# Predicted effects of side-chain changes in a minibinder against a Thermotogales reverse transcriptase-like protein

## The covered surface

The binder lies across a mostly helical face of its target, where greasy and aromatic residues sit among acidic and basic ones. The target is a reverse transcriptase-like protein from Thermotogales, and the chain shown may be only one domain of it. The binder is a 64-residue minibinder. Structures and binding changes alike are computed by a model that judges predicted interfaces; nothing here is measured.

Target sequence: MEDISGYKICDVYTDGSFRDGIVGSGVVIKCSEVIEEFAFSIKSEVLSVHRNVSGEIYAVMYAVFYASKKGINKIRIFHDYSGLANWISGEWKTKTELTKLYKAFLEHYMNYVDIEFIQVQAHKGNQLNNLADKLAKKALEGEFHAPYFEDFLTQLEMFK

Starting design: QNLEKLLSEEDKALIREYFEKSRNGEKISRDLARRIREAVRRIRREGKTEALHEYIKKNFGPLQ

Predicted complex (target, then binder):
Amino acid sequence: MEDISGYKICDVYTDGSFRDGIVGSGVVIKCSEVIEEFAFSIKSEVLSVHRNVSGEIYAVMYAVFYASKKGINKIRIFHDYSGLANWISGEWKTKTELTKLYKAFLEHYMNYVDIEFIQVQAHKGNQLNNLADKLAKKALEGEFHAPYFEDFLTQLEMFK
Amino acid sequence: QNLEKLLSEEDKALIREYFEKSRNGEKISRDLARRIREAVRRIRREGKTEALHEYIKKNFGPLQ
Repeated sequence: MEDISGYKICDVYTDGSFRDGIVGSGVVIKCSEVIEEFAFSIKSEVLSVHRNVSGEIYAVMYAVFYASKKGINKIRIFHDYSGLANWISGEWKTKTELTKLYKAFLEHYMNYVDIEFIQVQAHKGNQLNNLADKLAKKALEGEFHAPYFEDFLTQLEMFK
Repeated sequence: QNLEKLLSEEDKALIREYFEKSRNGEKISRDLARRIREAVRRIRREGKTEALHEYIKKNFGPLQ
């Protein structure tokens, strides 16, 4: 089975979900004809403040981490929540511990991976955006596929 | 500029061990993950978070 290692540019589709204190994240990474799918969840009362937005924040951070680990030079992140870009550009202030972590983590990886945010209109849903949504919801049901996840969480601790 | 001098050599060695293993695709043992977590939390409590972030930024790229 082919993987995404070493591609120059990939498209990333992310979404988040939330139910009963569980935050779900869905990630789809497409590099040319190769597609990788990820789903994971995190239990945390702190993350409940942002509900499903927390799930998308974690999905983006995981996608950047994974792309970096696979040697990808550029990712284009297709999202429907402008806060993901606005917290990085500074148009929105980071006021919670999660959004401060998000900004710090992405600013670190932006030195090594070119990151472009592309906002998708809700009524123009892409098949891969829909897949990311489905993965985020499946994560709430216990589906889990996230290579290097403990490594990812350990790296997040270094930026808190 | 020399913020990394605020970090002990023991802490730097531990962080370096972590990134080297992560870069090589090695599984991060529960013991190593715990030791990193404990060190990072202590560095934060000591007010040295900026030193940690600068050390990481200067010395460790995206798994390169």

In the starting model, three binder helices share the work. On helix 1, Y18 hydrogen-bonds to the target's D151 and packs against T154, Q155 and M158, while S22 hydrogen-bonds to K69 and D151. On helix 2, I36 and V40 rest on the target's M158, and R44 reaches the backbone of E157 and K160. On helix 3, H53 hydrogen-bonds to the backbone of M158 and I56 packs against that residue's side chain. Between the first two helices, I28 sits against D151. Near the C-terminus, P62 lies against Y112.

Each round below makes one mutation in the reference, the best design so far.

## Round 1: A33R

A33, on helix 2, makes only light contact with the target's E150 and T154. The mutation swaps this small residue for a long, positively charged one near an acidic side chain.

The mutant is a poorer predicted binder, and the reference stays as it was. R33 has no confidently modelled placement, so its contacts cannot be read. A likely reason is that a bulky side chain fits poorly here, despite the opposite charge of E150.

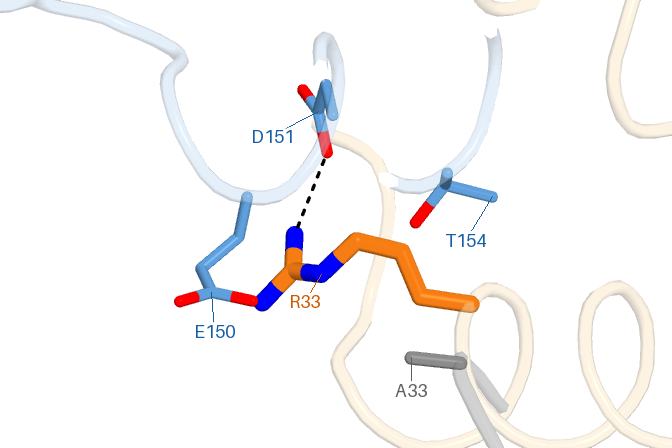
Close-up of A33R, with the old side chain in gray, the new one in orange and the target's E150, D151 and T154 in blue. Dashes in these pictures mark polar contacts in a single prediction; the text goes by what most predictions agree on, which may be fewer bonds.

## Round 2: K57N

K57, on helix 3, only brushes the target's N111 and Y112. Asparagine is shorter and uncharged, but still polar.

This mutation is predicted to bind better, and N57 is carried forward in the new reference. N57 hydrogen-bonds to the target's H108. Nearby, H53 gains a hydrogen bond to the backbone of F159, and I56 now packs against F159. The gain probably reflects a loose contact giving way to a specific polar one.

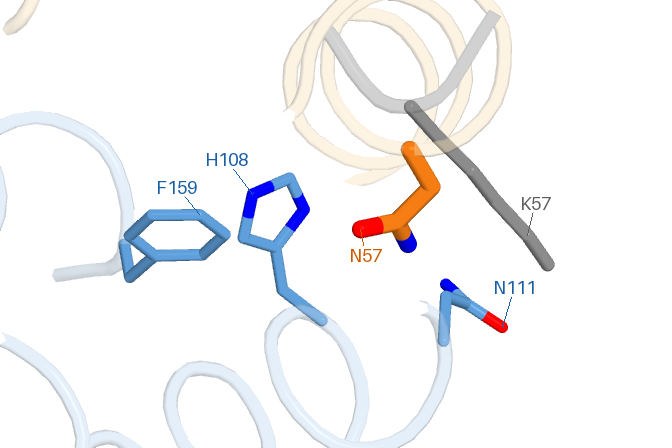
Close-up of K57N, with the target's H108, N111 and F159.

## Round 3: A33K

Position 33 is tried again, this time with lysine. In the current reference, A33 packs against the target's E150.

The change is expected to reduce affinity by a large margin, so A33 is kept. K33, too, lacks a confident placement. As with arginine, the likely problem is the bulk of a long chain, which a favorable charge does not offset.

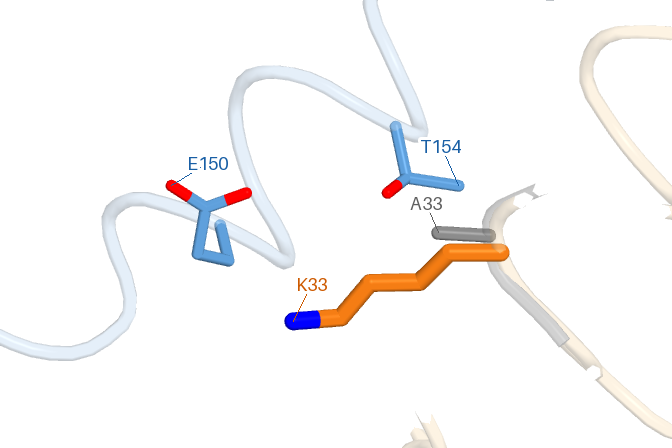
Close-up of A33K, with the target's E150 and T154.

## Round 4: R44E

R44, near the end of helix 2, packs against the target's K160. Glutamate reverses its charge, placing an acid near that lysine.

The mutant is predicted to bind worse, and the reference is unchanged. E44 makes no steady contact with the target, even though K160 carries the opposite charge. The shorter glutamate probably gives up arginine's reach and its capacity for several hydrogen bonds.

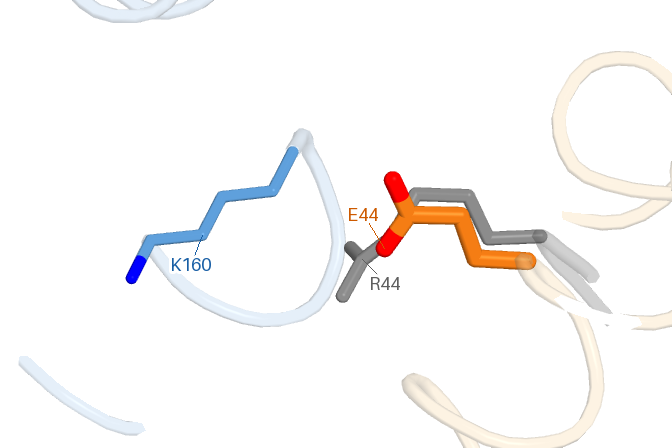
Close-up of R44E, with the target's K160.

## Round 5: I28E

I28, in the loop between helices 1 and 2, packs against the target's D151. The mutation replaces a greasy side chain with an acidic one.

With glutamate here, the design is a poorer predicted binder, and I28 remains. E28 does hydrogen-bond to the target's T154 and pack against it, but it also brings a negative charge close to D151. Y18 loses its hydrogen bond to Q155. Repulsion between the two acids is the likely cost.

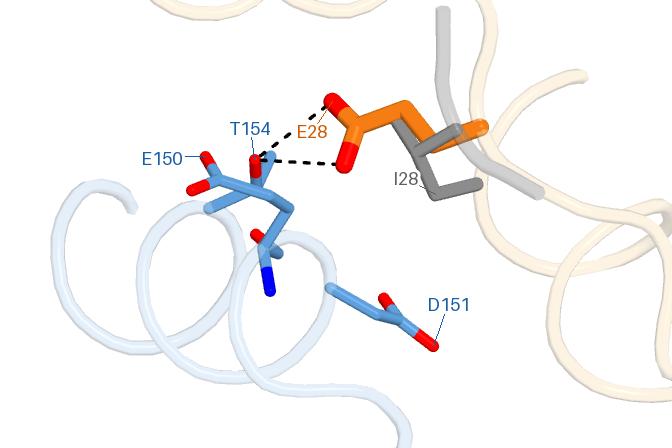
Close-up of I28E, with the target's E150, D151 and T154.

## Round 6: P62F

P62, in the C-terminal loop, packs against the target's Y112. Phenylalanine offers a larger, aromatic surface at the same place.

The mutation is predicted to leave binding about the same, and the reference keeps P62. F62 touches Y112 only lightly. The added aromatic surface seems to find little to rest on.

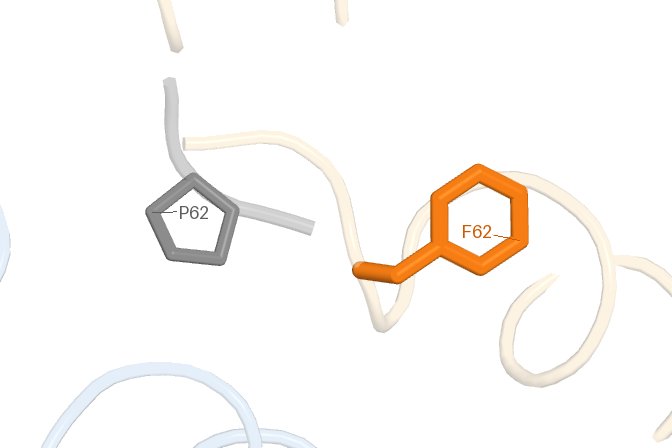
Close-up of P62F, with the old binder laid onto the new pose and no target residue close enough to be drawn.

## Round 7: I36L

I36, in the middle of helix 2, packs against the target's T154 and M158. Leucine is equally greasy and about the same size, but branches differently.

Affinity is expected to fall sharply, and I36 stays. L36 has no confident modelled placement, so the contacts do not explain the drop. Since size and polarity barely change, side-chain shape may be what matters.

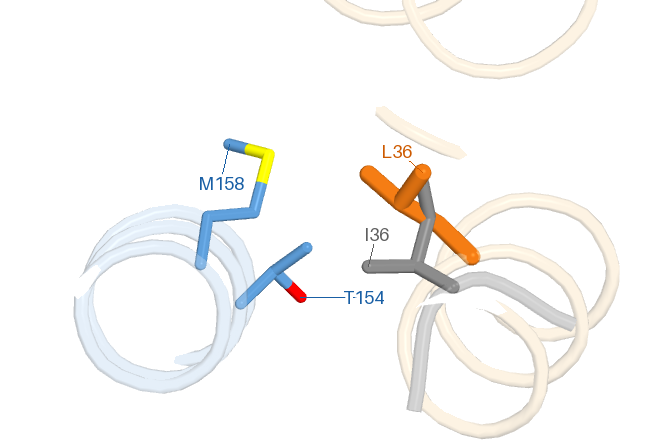
Close-up of I36L, with the target's T154 and M158.

## Round 8: P62N

P62 still packs against the target's Y112 in the reference. This mutation tests a small polar residue where round 6 tested a large aromatic one.

No clear change in binding is predicted, and P62 is retained. N62 also packs against Y112. Taken with P62F, the result suggests a position that tolerates quite different side chains.

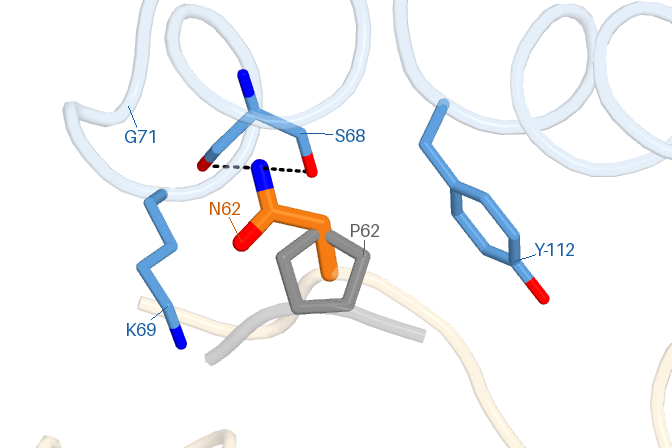
Close-up of P62N, with the target's S68, K69, G71 and Y112.

## Round 9: R37Y

R37, on helix 2, packs against the target's E157. Tyrosine gives up the positive charge for an aromatic ring.

The two designs are predicted to bind about equally well, so the reference does not move. Y37 packs against both T154 and E157, and the binder's V40 gains contact with E157. The extra packing may roughly balance the lost charge near an acidic residue.

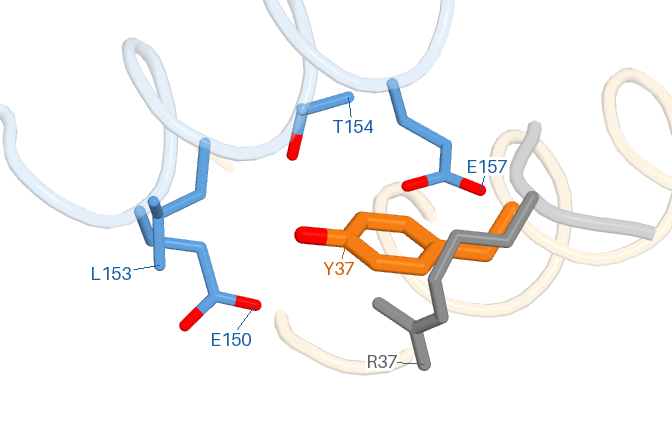
Close-up of R37Y, with the target's E150, L153, T154 and E157.

## Round 10: R44K

R44 packs against the target's K160, as in round 4. Lysine keeps the positive charge on a different end group.

This mutant is a much poorer predicted binder, and R44 remains. K44 has no confident placement. Charge alone therefore does not account for arginine's value here; its greater capacity for hydrogen bonding is a plausible reason.

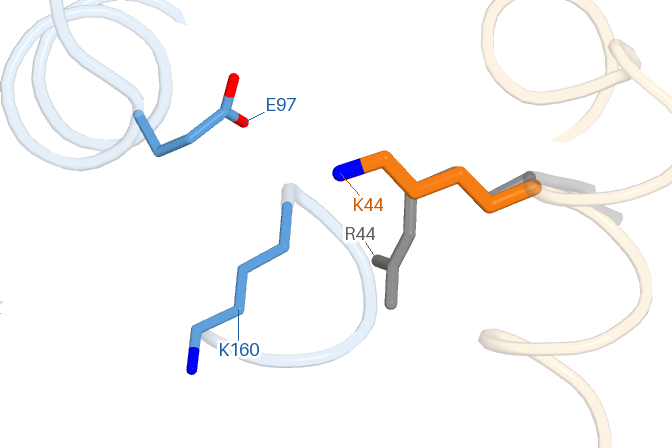
Close-up of R44K, with the target's E97 and K160.

## Round 11: S22F

S22, on helix 1, hydrogen-bonds to the target's K69, D151 and Q155, and its backbone also bonds to K69. Phenylalanine removes the side chain's polar group and adds a large aromatic ring.

The mutation is expected to enhance affinity strongly, and F22 joins N57 in the new reference. F22 packs against the target's F65, K69 and D151, while the backbone bond to K69 persists. Elsewhere, K27 gains contact with Y148, and I28 gains contact with E150 and a backbone hydrogen bond to D151. Y18 loses its bond to the backbone of D151 and its packing on T154. Burying an aromatic ring beside F65 probably outweighs the lost polar contacts.

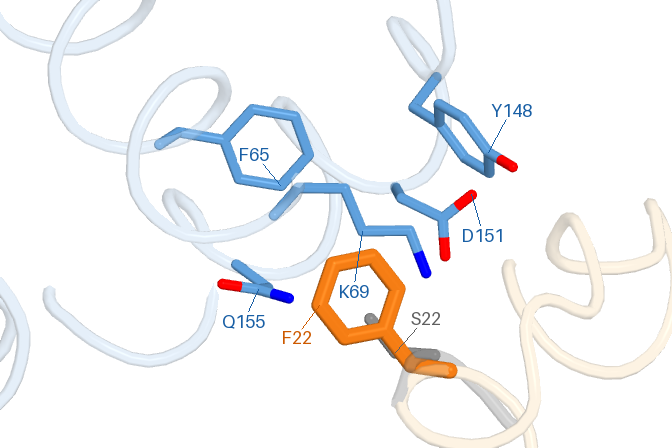
Close-up of S22F, with the target's F65, K69, Y148, D151 and Q155.

## Round 12: Y18F

Y18, on helix 1, hydrogen-bonds to the target's D151 and Q155 and packs against both, as well as M158. Phenylalanine keeps the ring but drops the hydroxyl.

Without that hydroxyl, the design is predicted to bind much worse, and Y18 is kept. F18 still packs against D151, Q155 and M158, and adds T154, but its hydrogen bonds are gone. Their loss is the likely reason.

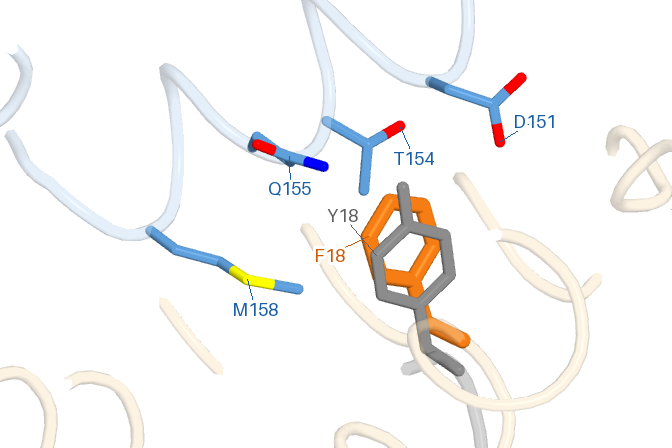
Close-up of Y18F, with the target's D151, T154, Q155 and M158.

## Round 13: A33S

A33 packs against the target's E150. Serine is nearly as small as alanine, but polar.

The result is a far poorer predicted binder, and A33 stays in the reference. S33 only grazes T154. K27 loses its contact with Y148 and I28 its contact with E150, while Y18 trades packing on D151 for packing on T154. Even a small polar group seems unwelcome at this spot.

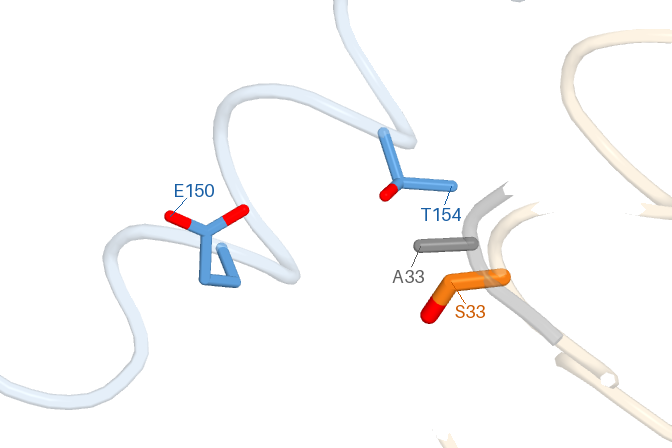
Close-up of A33S, with the target's E150 and T154.

## Round 14: H53F

H53, on helix 3, hydrogen-bonds to the backbone of the target's M158 and F159 and packs against F159. Phenylalanine keeps an aromatic ring without the polar nitrogens.

Affinity is expected to drop by a wide margin, and the reference keeps H53. F53 has no confident placement. The likely reason is that aromatic packing cannot replace the hydrogen bonds.

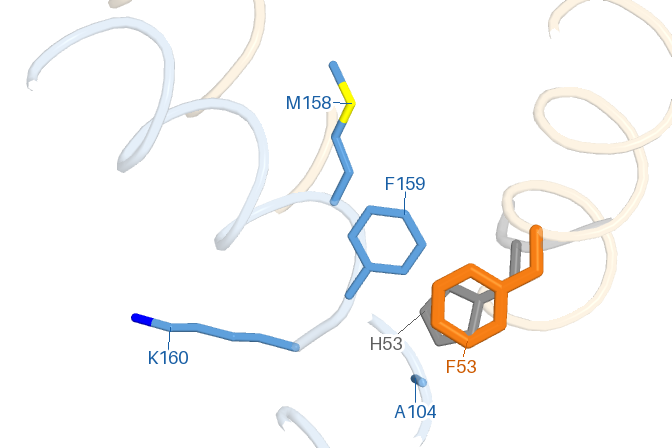
Close-up of H53F, with the target's A104, M158, F159 and K160.

## Round 15: N57H

N57, carried forward from round 2, hydrogen-bonds to the target's H108. Histidine is also polar, but larger and ringed.

The mutant is predicted to bind far worse, so N57 remains. H57 has no confident placement. The larger ring probably cannot keep the compact polar contact that asparagine makes.

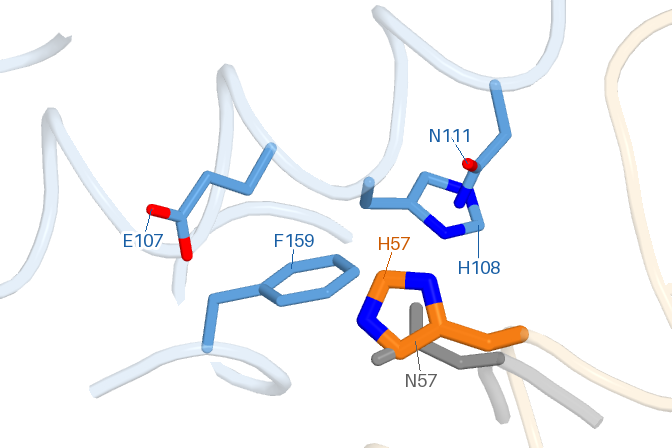
Close-up of N57H, with the target's E107, H108, N111 and F159.

## Round 16: V40A

V40, on helix 2, packs against the target's E157 and M158. Alanine trims this greasy side chain.

The trimmed design is a better predicted binder, and A40 enters the reference. A40 touches the same two residues, so the contacts do not explain the gain. A smaller side chain may simply fit more easily here.

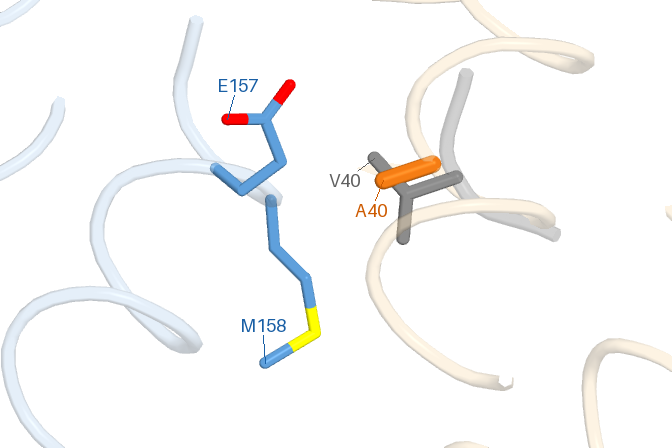
Close-up of V40A, with the target's E157 and M158.

## The final design

The best design combines K57N, S22F and V40A, and is predicted to bind far better than the starting one.

Final design: QNLEKLLSEEDKALIREYFEKFRNGEKISRDLARRIREAARRIRREGKTEALHEYINKNFGPLQ

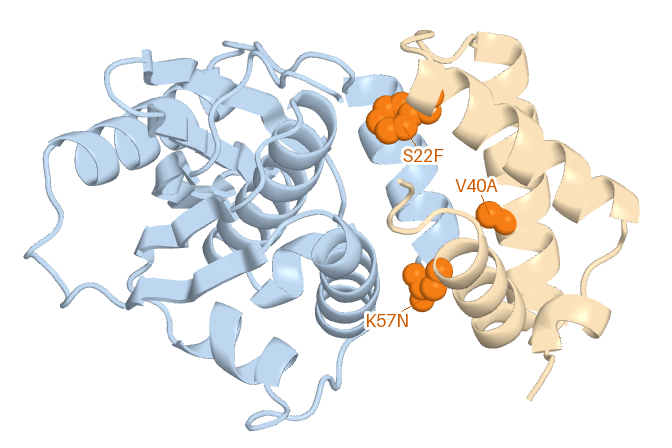
The whole final complex, with the target in pale blue, the binder in pale orange and the side chains that differ from the start as orange spheres.

## What this target wants from a binder

The predictions favor a greasy core around the target's M158, formed by I15, F19, I36, L52 and I56 with Y18 alongside. I36 should stay isoleucine, since even leucine fares much worse. Position 22 favors a large aromatic that can pack near F65 and K69, and position 28 a greasy residue rather than an acid beside D151.

Polar side chains matter where they make specific bonds. Y18 needs its hydroxyl for D151 and Q155, H53 its hydrogen bonds to the backbone of M158 and F159, and N57 its compact amide for H108. R44 is best left as arginine: it bonds to the backbone of E157, pairs with that residue's charge and packs against K160, and neither lysine nor glutamate substitutes for it.

On helix 2, position 33 favors alanine over long charged or small polar residues, and position 40 prefers alanine to valine, for reasons the contacts leave open. Positions 37 and 62 tolerate the changes tried, so they offer room for variation but little predicted gain so far. The main things to avoid are acids near D151, bulk at position 33, and swaps that keep a ring or a charge but lose a hydrogen bond.